The target was a dUTPase from Eubacteriales, with this sequence: MYHIAKLYQNEEKRLASSGEEIFSRQFFDKALLNFMSQLGMLYQTLSRKANRKELMGAYVNGFKGILTIGVALHCQEDISEPEIGSDRPLSEQVFFELYEKCNVLTYTLKDSAFYSLFSSYLALGKMLGLNFDDISYVYYEEKD

The starting design was a 66-residue minibinder: MTAEEAREFDRILDRMSEDELERLIAELRRRIDAVTDAEERDALIAMLLMAKYRLRKARRRRAARQ

Predicted structure:
């Protein structure tokens, strides 16, 4: 069962209380660059065939990063469970497409570009065999 | 844009209705698409993010009253 909207609202509340200027261009840029970095680290974890715990940890770091991007973009609709429709096998092309969507978001600054990126990141989690209940558990365990 | 300019703009945004914020956001997006000067584009993007922040807060306050 997905509670993505609650995770997003929790992250938004946390960041609003942090003293960060979450409305700034700099905050958005940092959030996006951090996610791109986490995406690269996730690929490295997969490439070196790390164990499931390390893979889940790397994925959750990227998941926190993408929620931060959504907060920094101030998306106007609540983030809900997106349609996950990818049935194709995992490949490096999936990572190239995620980076392409990051670039589209950088140039457009549109909520729709974020939702597309987020949907693709969730699809990657499914391709990796990670279920959302486990992702949510690890998210809350590592929240601090 | 300077910290003082940002604070003044934020005060203006805080007084705007949701409809006014939506129209402002649409206008800012048009200006961002048309602008060629990088420094001007960066300022417009900063304004866009500030306006989106205020619109989201306004929508959240309205939803909470229900």
């Amino acid at each position: 069962m997905y509670h993505i909207a609650k995770l997003y609202q929790n992250e938004e509340k946390r960041l609003a209380s942090s003293g960060e200027e979450i409305f700034s261009r700099q905050f958005f840029d940092k959030a996006l660059l951090n996610f791109m970095s986490q995406l690269g680290m996730l690929y490295q974890t997969l490439s070196r065939k790390a164990n499931r715990k390390e893979l889940m940890g790397a994925y959750v770091n990227g998941f926190k990063g993408i929620l931060t991007i959504g907060v920094a973009l101030h998306c106007q609709e609540d983030i809900s469970e997106p349609e996950i429709g990818s049935d194709r096998p995992l490949s490096e092309q999936v990572f190239f497409e995620l980076y392409e969507k990051c670039n589209v978001l950088t140039y457009t600054l549109k909520d729709s570009a974020f939702y597309s990126l987020f949907s693709s990141y969730l699809a990657l989690g499914k391709m990796l065999g990670l279920n959302f209940d486990d992702i949510s558990y690890v998210y809350y365990e590592e929240k601090d | 844009m300077t910290a003082e300019e940002a604070r003044e703009f934020d005060r203006i945004l805080d007084r705007m209705s949701e409809d006014e914020l939506e129209r402002l956001i649409a206008e800012l997006r048009r200006r961002i698409d048309a602008v060629t000067d990088a420094e001007e584009r960066d300022a417009l993007i900063a304004m866009l993010l500030m306006a989106k922040y205020r619109l989201r807060k306004a929508r959240r306050r309205r939803a909470a009253r229900q």

The site spanned helices and loops of the target, with a largely hydrophobic patch at F23, L73, H74 and L109 and charged residues such as E12, R25, D78 and D111 around it. The binder's third helix made most of the contacts, laying I45, L48, L49 and Y53 on the patch and forming salt bridges through D42, K52, R56 and R60. From its second helix, R29 reached the target's backbone. Every structure here came from a model, and every effect on binding was predicted, not measured.

The first candidate was R41F+L48V+R60Q, and the model said it greatly weakened the interface. In the starting binder, R41 had hydrogen-bonded to the backbone of target Y107, L48 had rested on target L109, and R60 had paired with target D78. No reliable pose emerged, so lost polar contacts were only a plausible explanation.

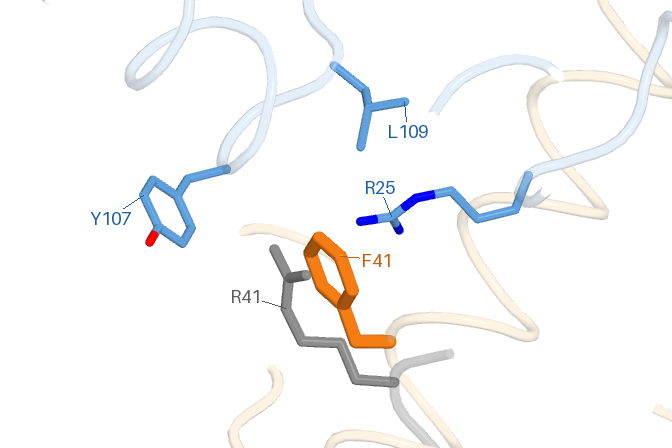
R41F near target R25, Y107 and L109, with the old side chain gray, the new one orange and target residues blue. These views use one predicted model apiece and draw its polar contacts as dashes; the text counts only contacts that most of the models share.

Next came R29I+L48P+Y53F, which honestly looked like a large step backward in the prediction. The binder could not be placed with confidence. Isoleucine could not reproduce R29's hydrogen bonds to the backbone of target T108 and L109, and proline may have distorted the main binding helix.

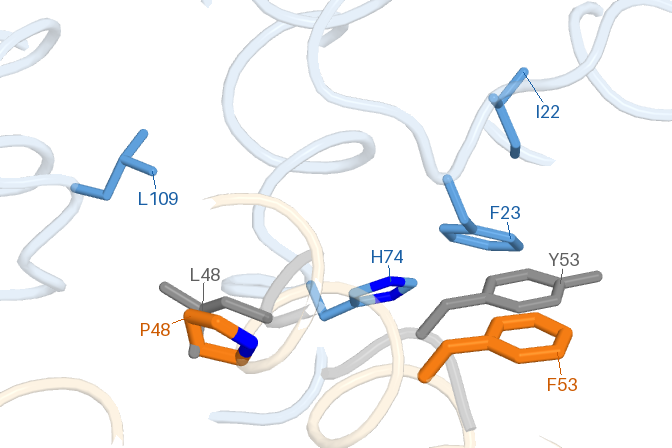
Y53F and L48P beside target I22, F23, H74 and L109.

The predicted effect of R29Y+A46M on binding was positive, making it the running best. Binder Y29 kept the hydrogen bond to target L109's backbone, gave up the one to T108, and lay against both L109 and K110. Binder M46 only grazed target E21 and F23, as alanine had grazed R25. A ring plausibly suited the leucine and the lysine's hydrocarbon stem, though the changes were not separated.

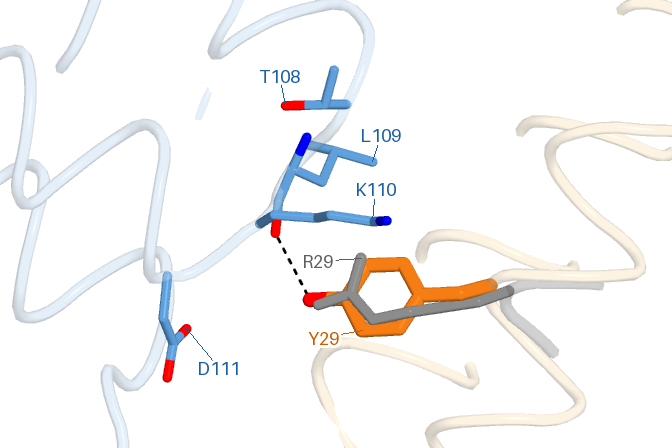
R29Y with target T108, L109, K110 and D111.

Modeling suggested that, upon I45V+K52A, the binder lost much of its affinity, and it had no dependable pose. Binder K52 had hydrogen-bonded to the target's L73 backbone, leaned on H74 and paired with D111. Alanine offered neither that reach nor that charge, while valine trimmed the side chain facing target R25 and L109.

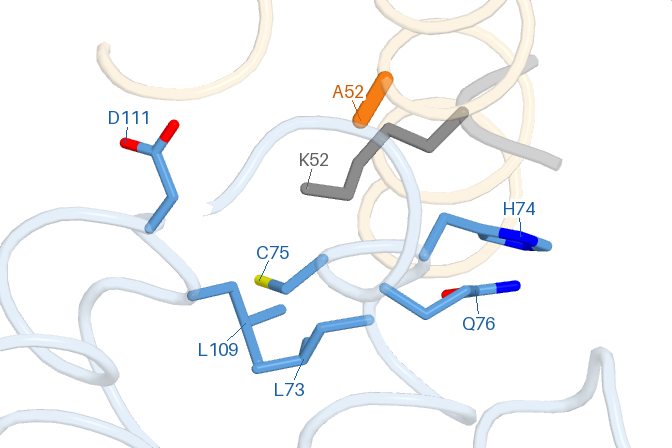
K52A among target L73, H74, Q76 and D111.

The model said Y29F+I45V+R56K strengthened the interface, and this became the running best. Binder F29 lost its hydrogen bond but stayed against target L109 and K110. Binder V45 kept isoleucine's partners, which pointed to K52A as the likelier culprit in the previous candidate. Binder K56 retained the salt bridge to target E12, trading bonds to D78 and C75 for a hydrogen bond to Y8 and contact with E77. Binder R59 also regained a hydrogen bond to target Q76. Lysine may have fitted this polar edge better.

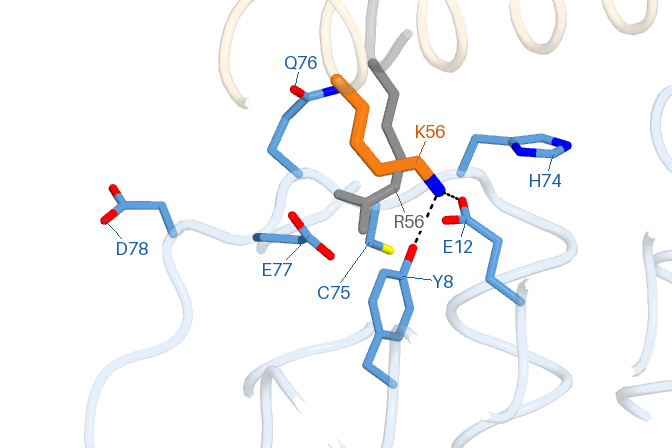
R56K with target Y8, E12, C75, E77 and D78.

Honestly, the Y53H+K56R candidate looked like a big step backward in predicted binding. Binder H53 still touched target F23 and H74, though with a smaller, more polar ring. Binder R56 recovered its bonds to target D78 and C75, but the hydrogen bond to Y8 disappeared, as did that between binder R59 and target Q76. Either change could have been responsible.

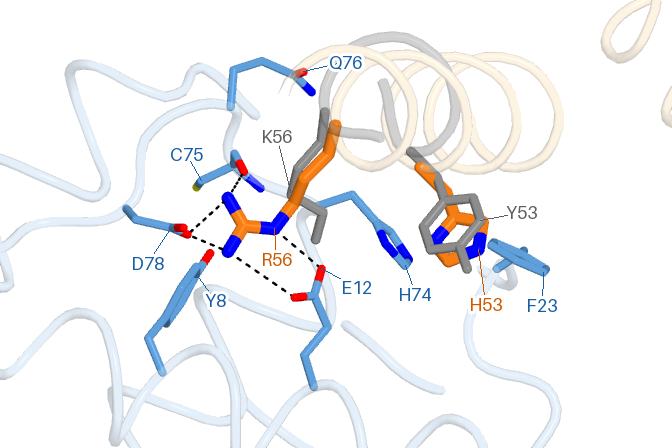
K56R and Y53H near target Y8, E12, F23, H74 and D78.

The computed effect of L49V+L55I was strongly negative, leaving no trustworthy pose. Binder L49 had nestled against target F23, L73 and H74, and binder L55 against target Q76. Valine perhaps fell short of the patch, and both replacements branched close to the backbone, a shape less comfortable in helices.

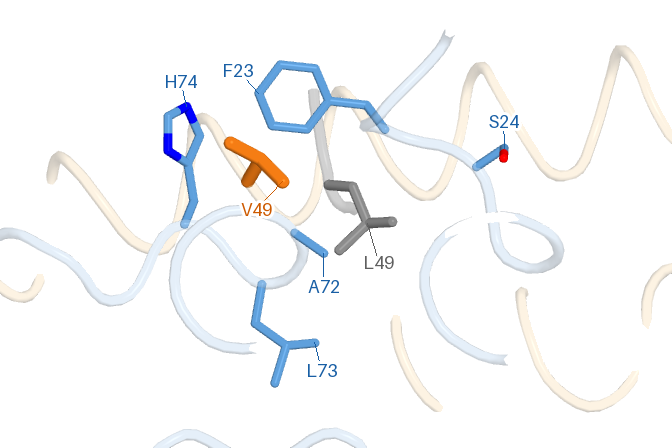
L49V beside target F23, L73 and H74.

Upon V45N+L55H+K56E, modeling suggested, the binder lost a great deal of affinity. Its placement was uncertain, but the old pose would have put glutamate beside the target's acidic E12 and E77, and polar asparagine against its L109. Both seemed poor matches.

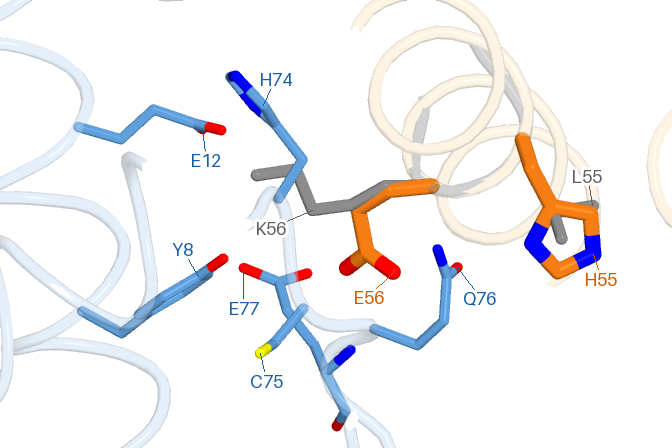
K56E and L55H, laid onto the earlier design's pose, near target Y8, E12, Q76 and E77.

The model said F29Y+R54M strengthened the interface, so it took over as the running best. The restored hydroxyl group came with a renewed hydrogen bond to target L109's backbone, while the ring stayed on L109 and K110. Binder position 54 made no lasting target contact before or after, so the hydrogen bond seemed the likely explanation, though methionine could have helped indirectly.

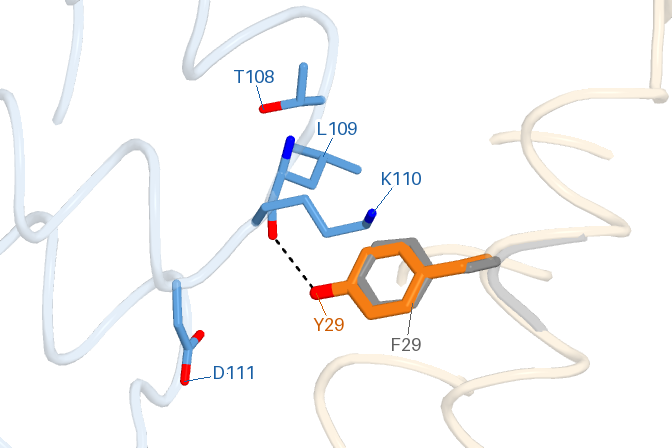
F29Y with target T108, L109, K110 and D111.

The L49P+K52L candidate, frankly, looked like a large step backward in the model, which found no convincing pose. Proline probably disrupted the binder's helix where it met target F23, L73 and H74. Leucine could supply neither K52's salt bridge to target D111 nor its side-chain hydrogen bond to the L73 backbone.

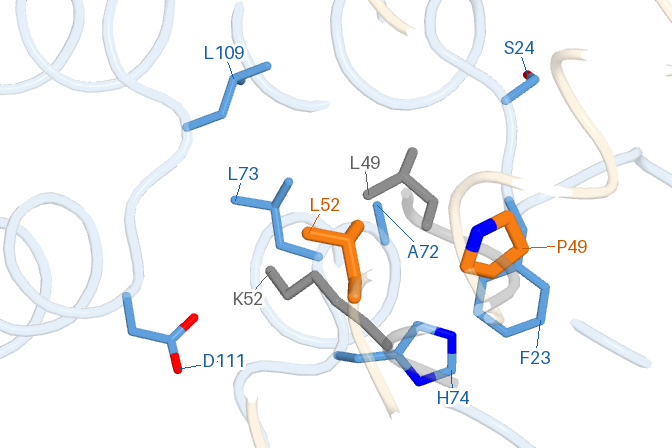
K52L and L49P among target F23, L73, H74 and D111.

The predicted effect of F9H+Y53H on binding was negative. Binder position 9 had no consistent target partner either way, and H53 stayed against target F23 and H74. Binder R60 stopped resting on target E77, but otherwise the contacts explained little.

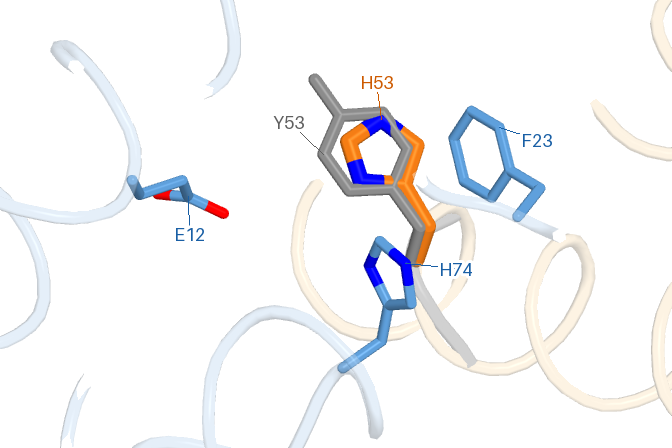
Y53H beside target E12, F23 and H74.

Modeling suggested that, upon R41E+Y53H, the binder retained about the same affinity, so the running best stood. Binder R41 had by then no regular partner, whereas E41 formed a salt bridge with target R25. Binder H53 again lay on target F23 and H74. The new bridge may have offset a cost of histidine, or both changes may have mattered little.

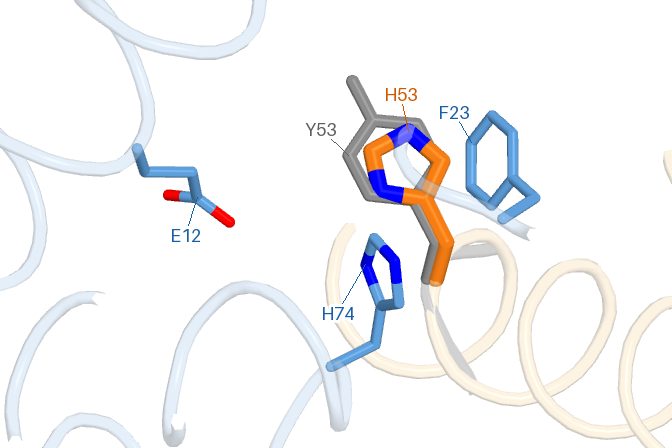
Y53H with target E12, F23 and H74.

The model said L49N+Y53H greatly weakened the interface, and the binder took up a different pose. Binder N49 exchanged leucine's packing for hydrogen bonds to the backbone of target L73 and L109, while binder H53 left target F23 and H74 for Q76. Making both positions more polar may have loosened their hold on the patch.

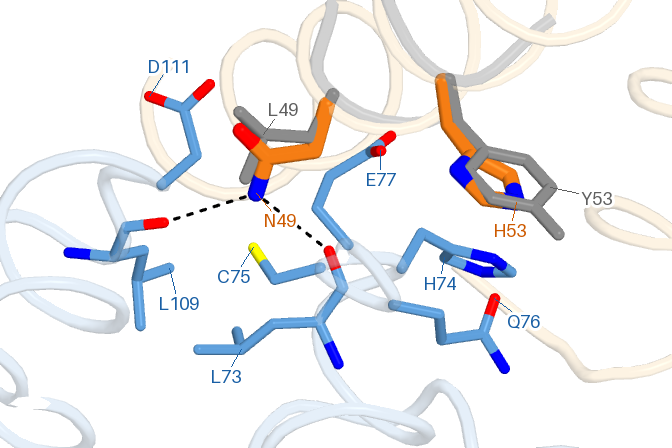
L49N and Y53H, with the old binder laid onto the new pose, near target L73, H74, Q76 and L109.

Honestly, Y29K+R59Q+R60K looked like a major step backward in the prediction, with no reliable placement. It removed the ring lying on target L109 and K110, and shortened the side chains that had reached target Q76, E12 and E77. Any of those could have contributed.

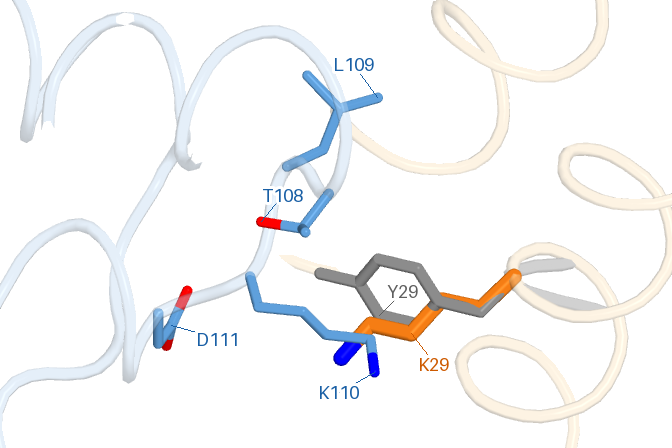
Y29K, laid onto the earlier design's pose, near target T108, L109, K110 and D111.

The computed effect of D19R+L49N was roughly neutral, and it was not carried forward. Binder position 19 had no lasting target contact with either residue. Binder N49 lost contact with target L73 but stayed against F23 and H74, adding a hydrogen bond to F23's backbone. Asparagine thus seemed tolerable here, perhaps because binder Y53 still held the patch.

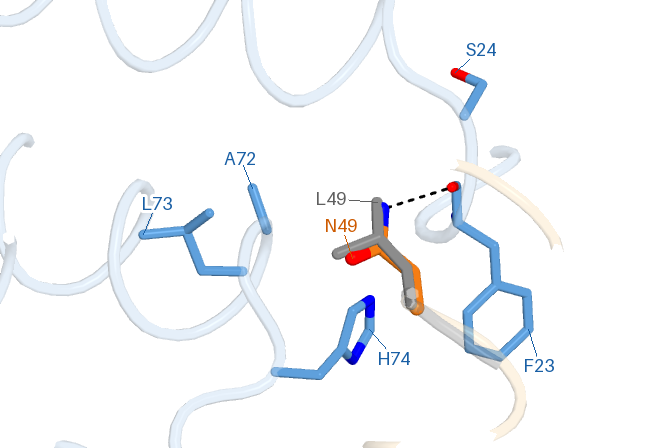
L49N beside target F23, L73 and H74.

Upon D42E+Y53R, modeling suggested, the binder lost much of its affinity. Binder E42 still touched target R25 but lacked aspartate's hydrogen bond to Q26, and binder R53 kept target H74 but let go of F23. Contacts elsewhere were both gained and lost. A flexible, charged side chain probably suited the target's phenylalanine less than a ring did, though neither change was tried alone.

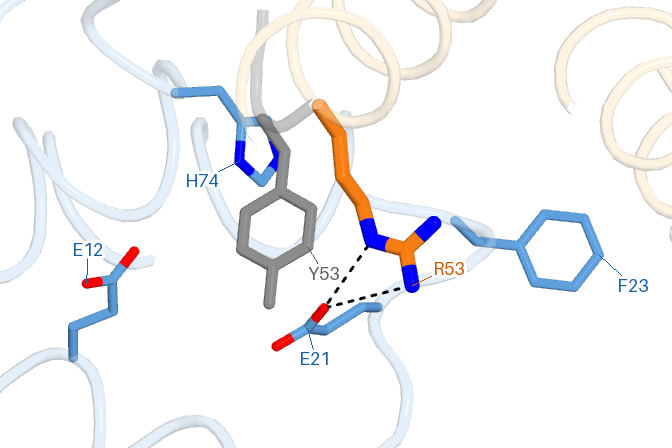
Y53R near target E12, E21, F23 and H74.

The overall best was therefore the design reached with F29Y+R54M. It differed from the start by R29Y+I45V+A46M+R54M+R56K and was predicted to bind far better, with a confidently modeled interface. Its sequence was: MTAEEAREFDRILDRMSEDELERLIAELYRRIDAVTDAEERDALVMMLLMAKYMLKKARRRRAARQ

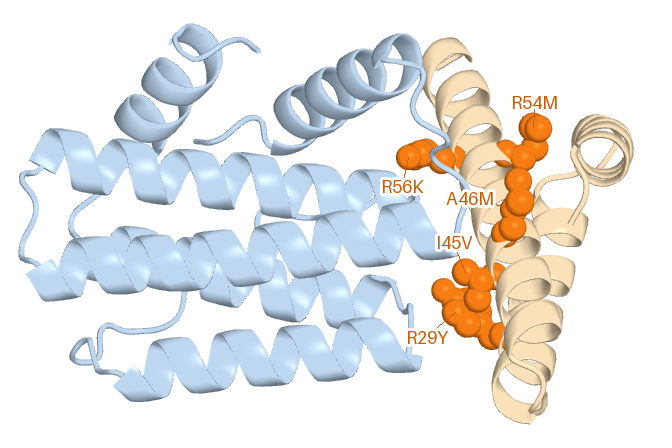
The final complex, with the target pale blue, the binder pale orange and side chains that differ from the start as orange spheres.

The predictions favored a binder helix that covered the target's hydrophobic patch with V45, M46, L49, M50 and Y53. Position 53 did best as tyrosine, and position 49 tolerated asparagine when that tyrosine stayed. At binder position 29 they favored a ring against target L109 and K110, ideally one that could also hydrogen-bond to the backbone.

Around the patch, the favored designs matched the target's polar groups: binder K52 with target D111 and the L73 backbone, binder K56 with target Y8 and E12, and binder R60 with target E12 and E77. Binder L55 and R59 met target Q76, and binder D42 met target R25 and Q26. Because changes always came in groups, the warnings remained inferences. The predictions argued against proline in the binding helix, losing the positive charge at 52, placing an acid at 56, removing the rings at 29 or 53, and making 49 and 53 more polar together.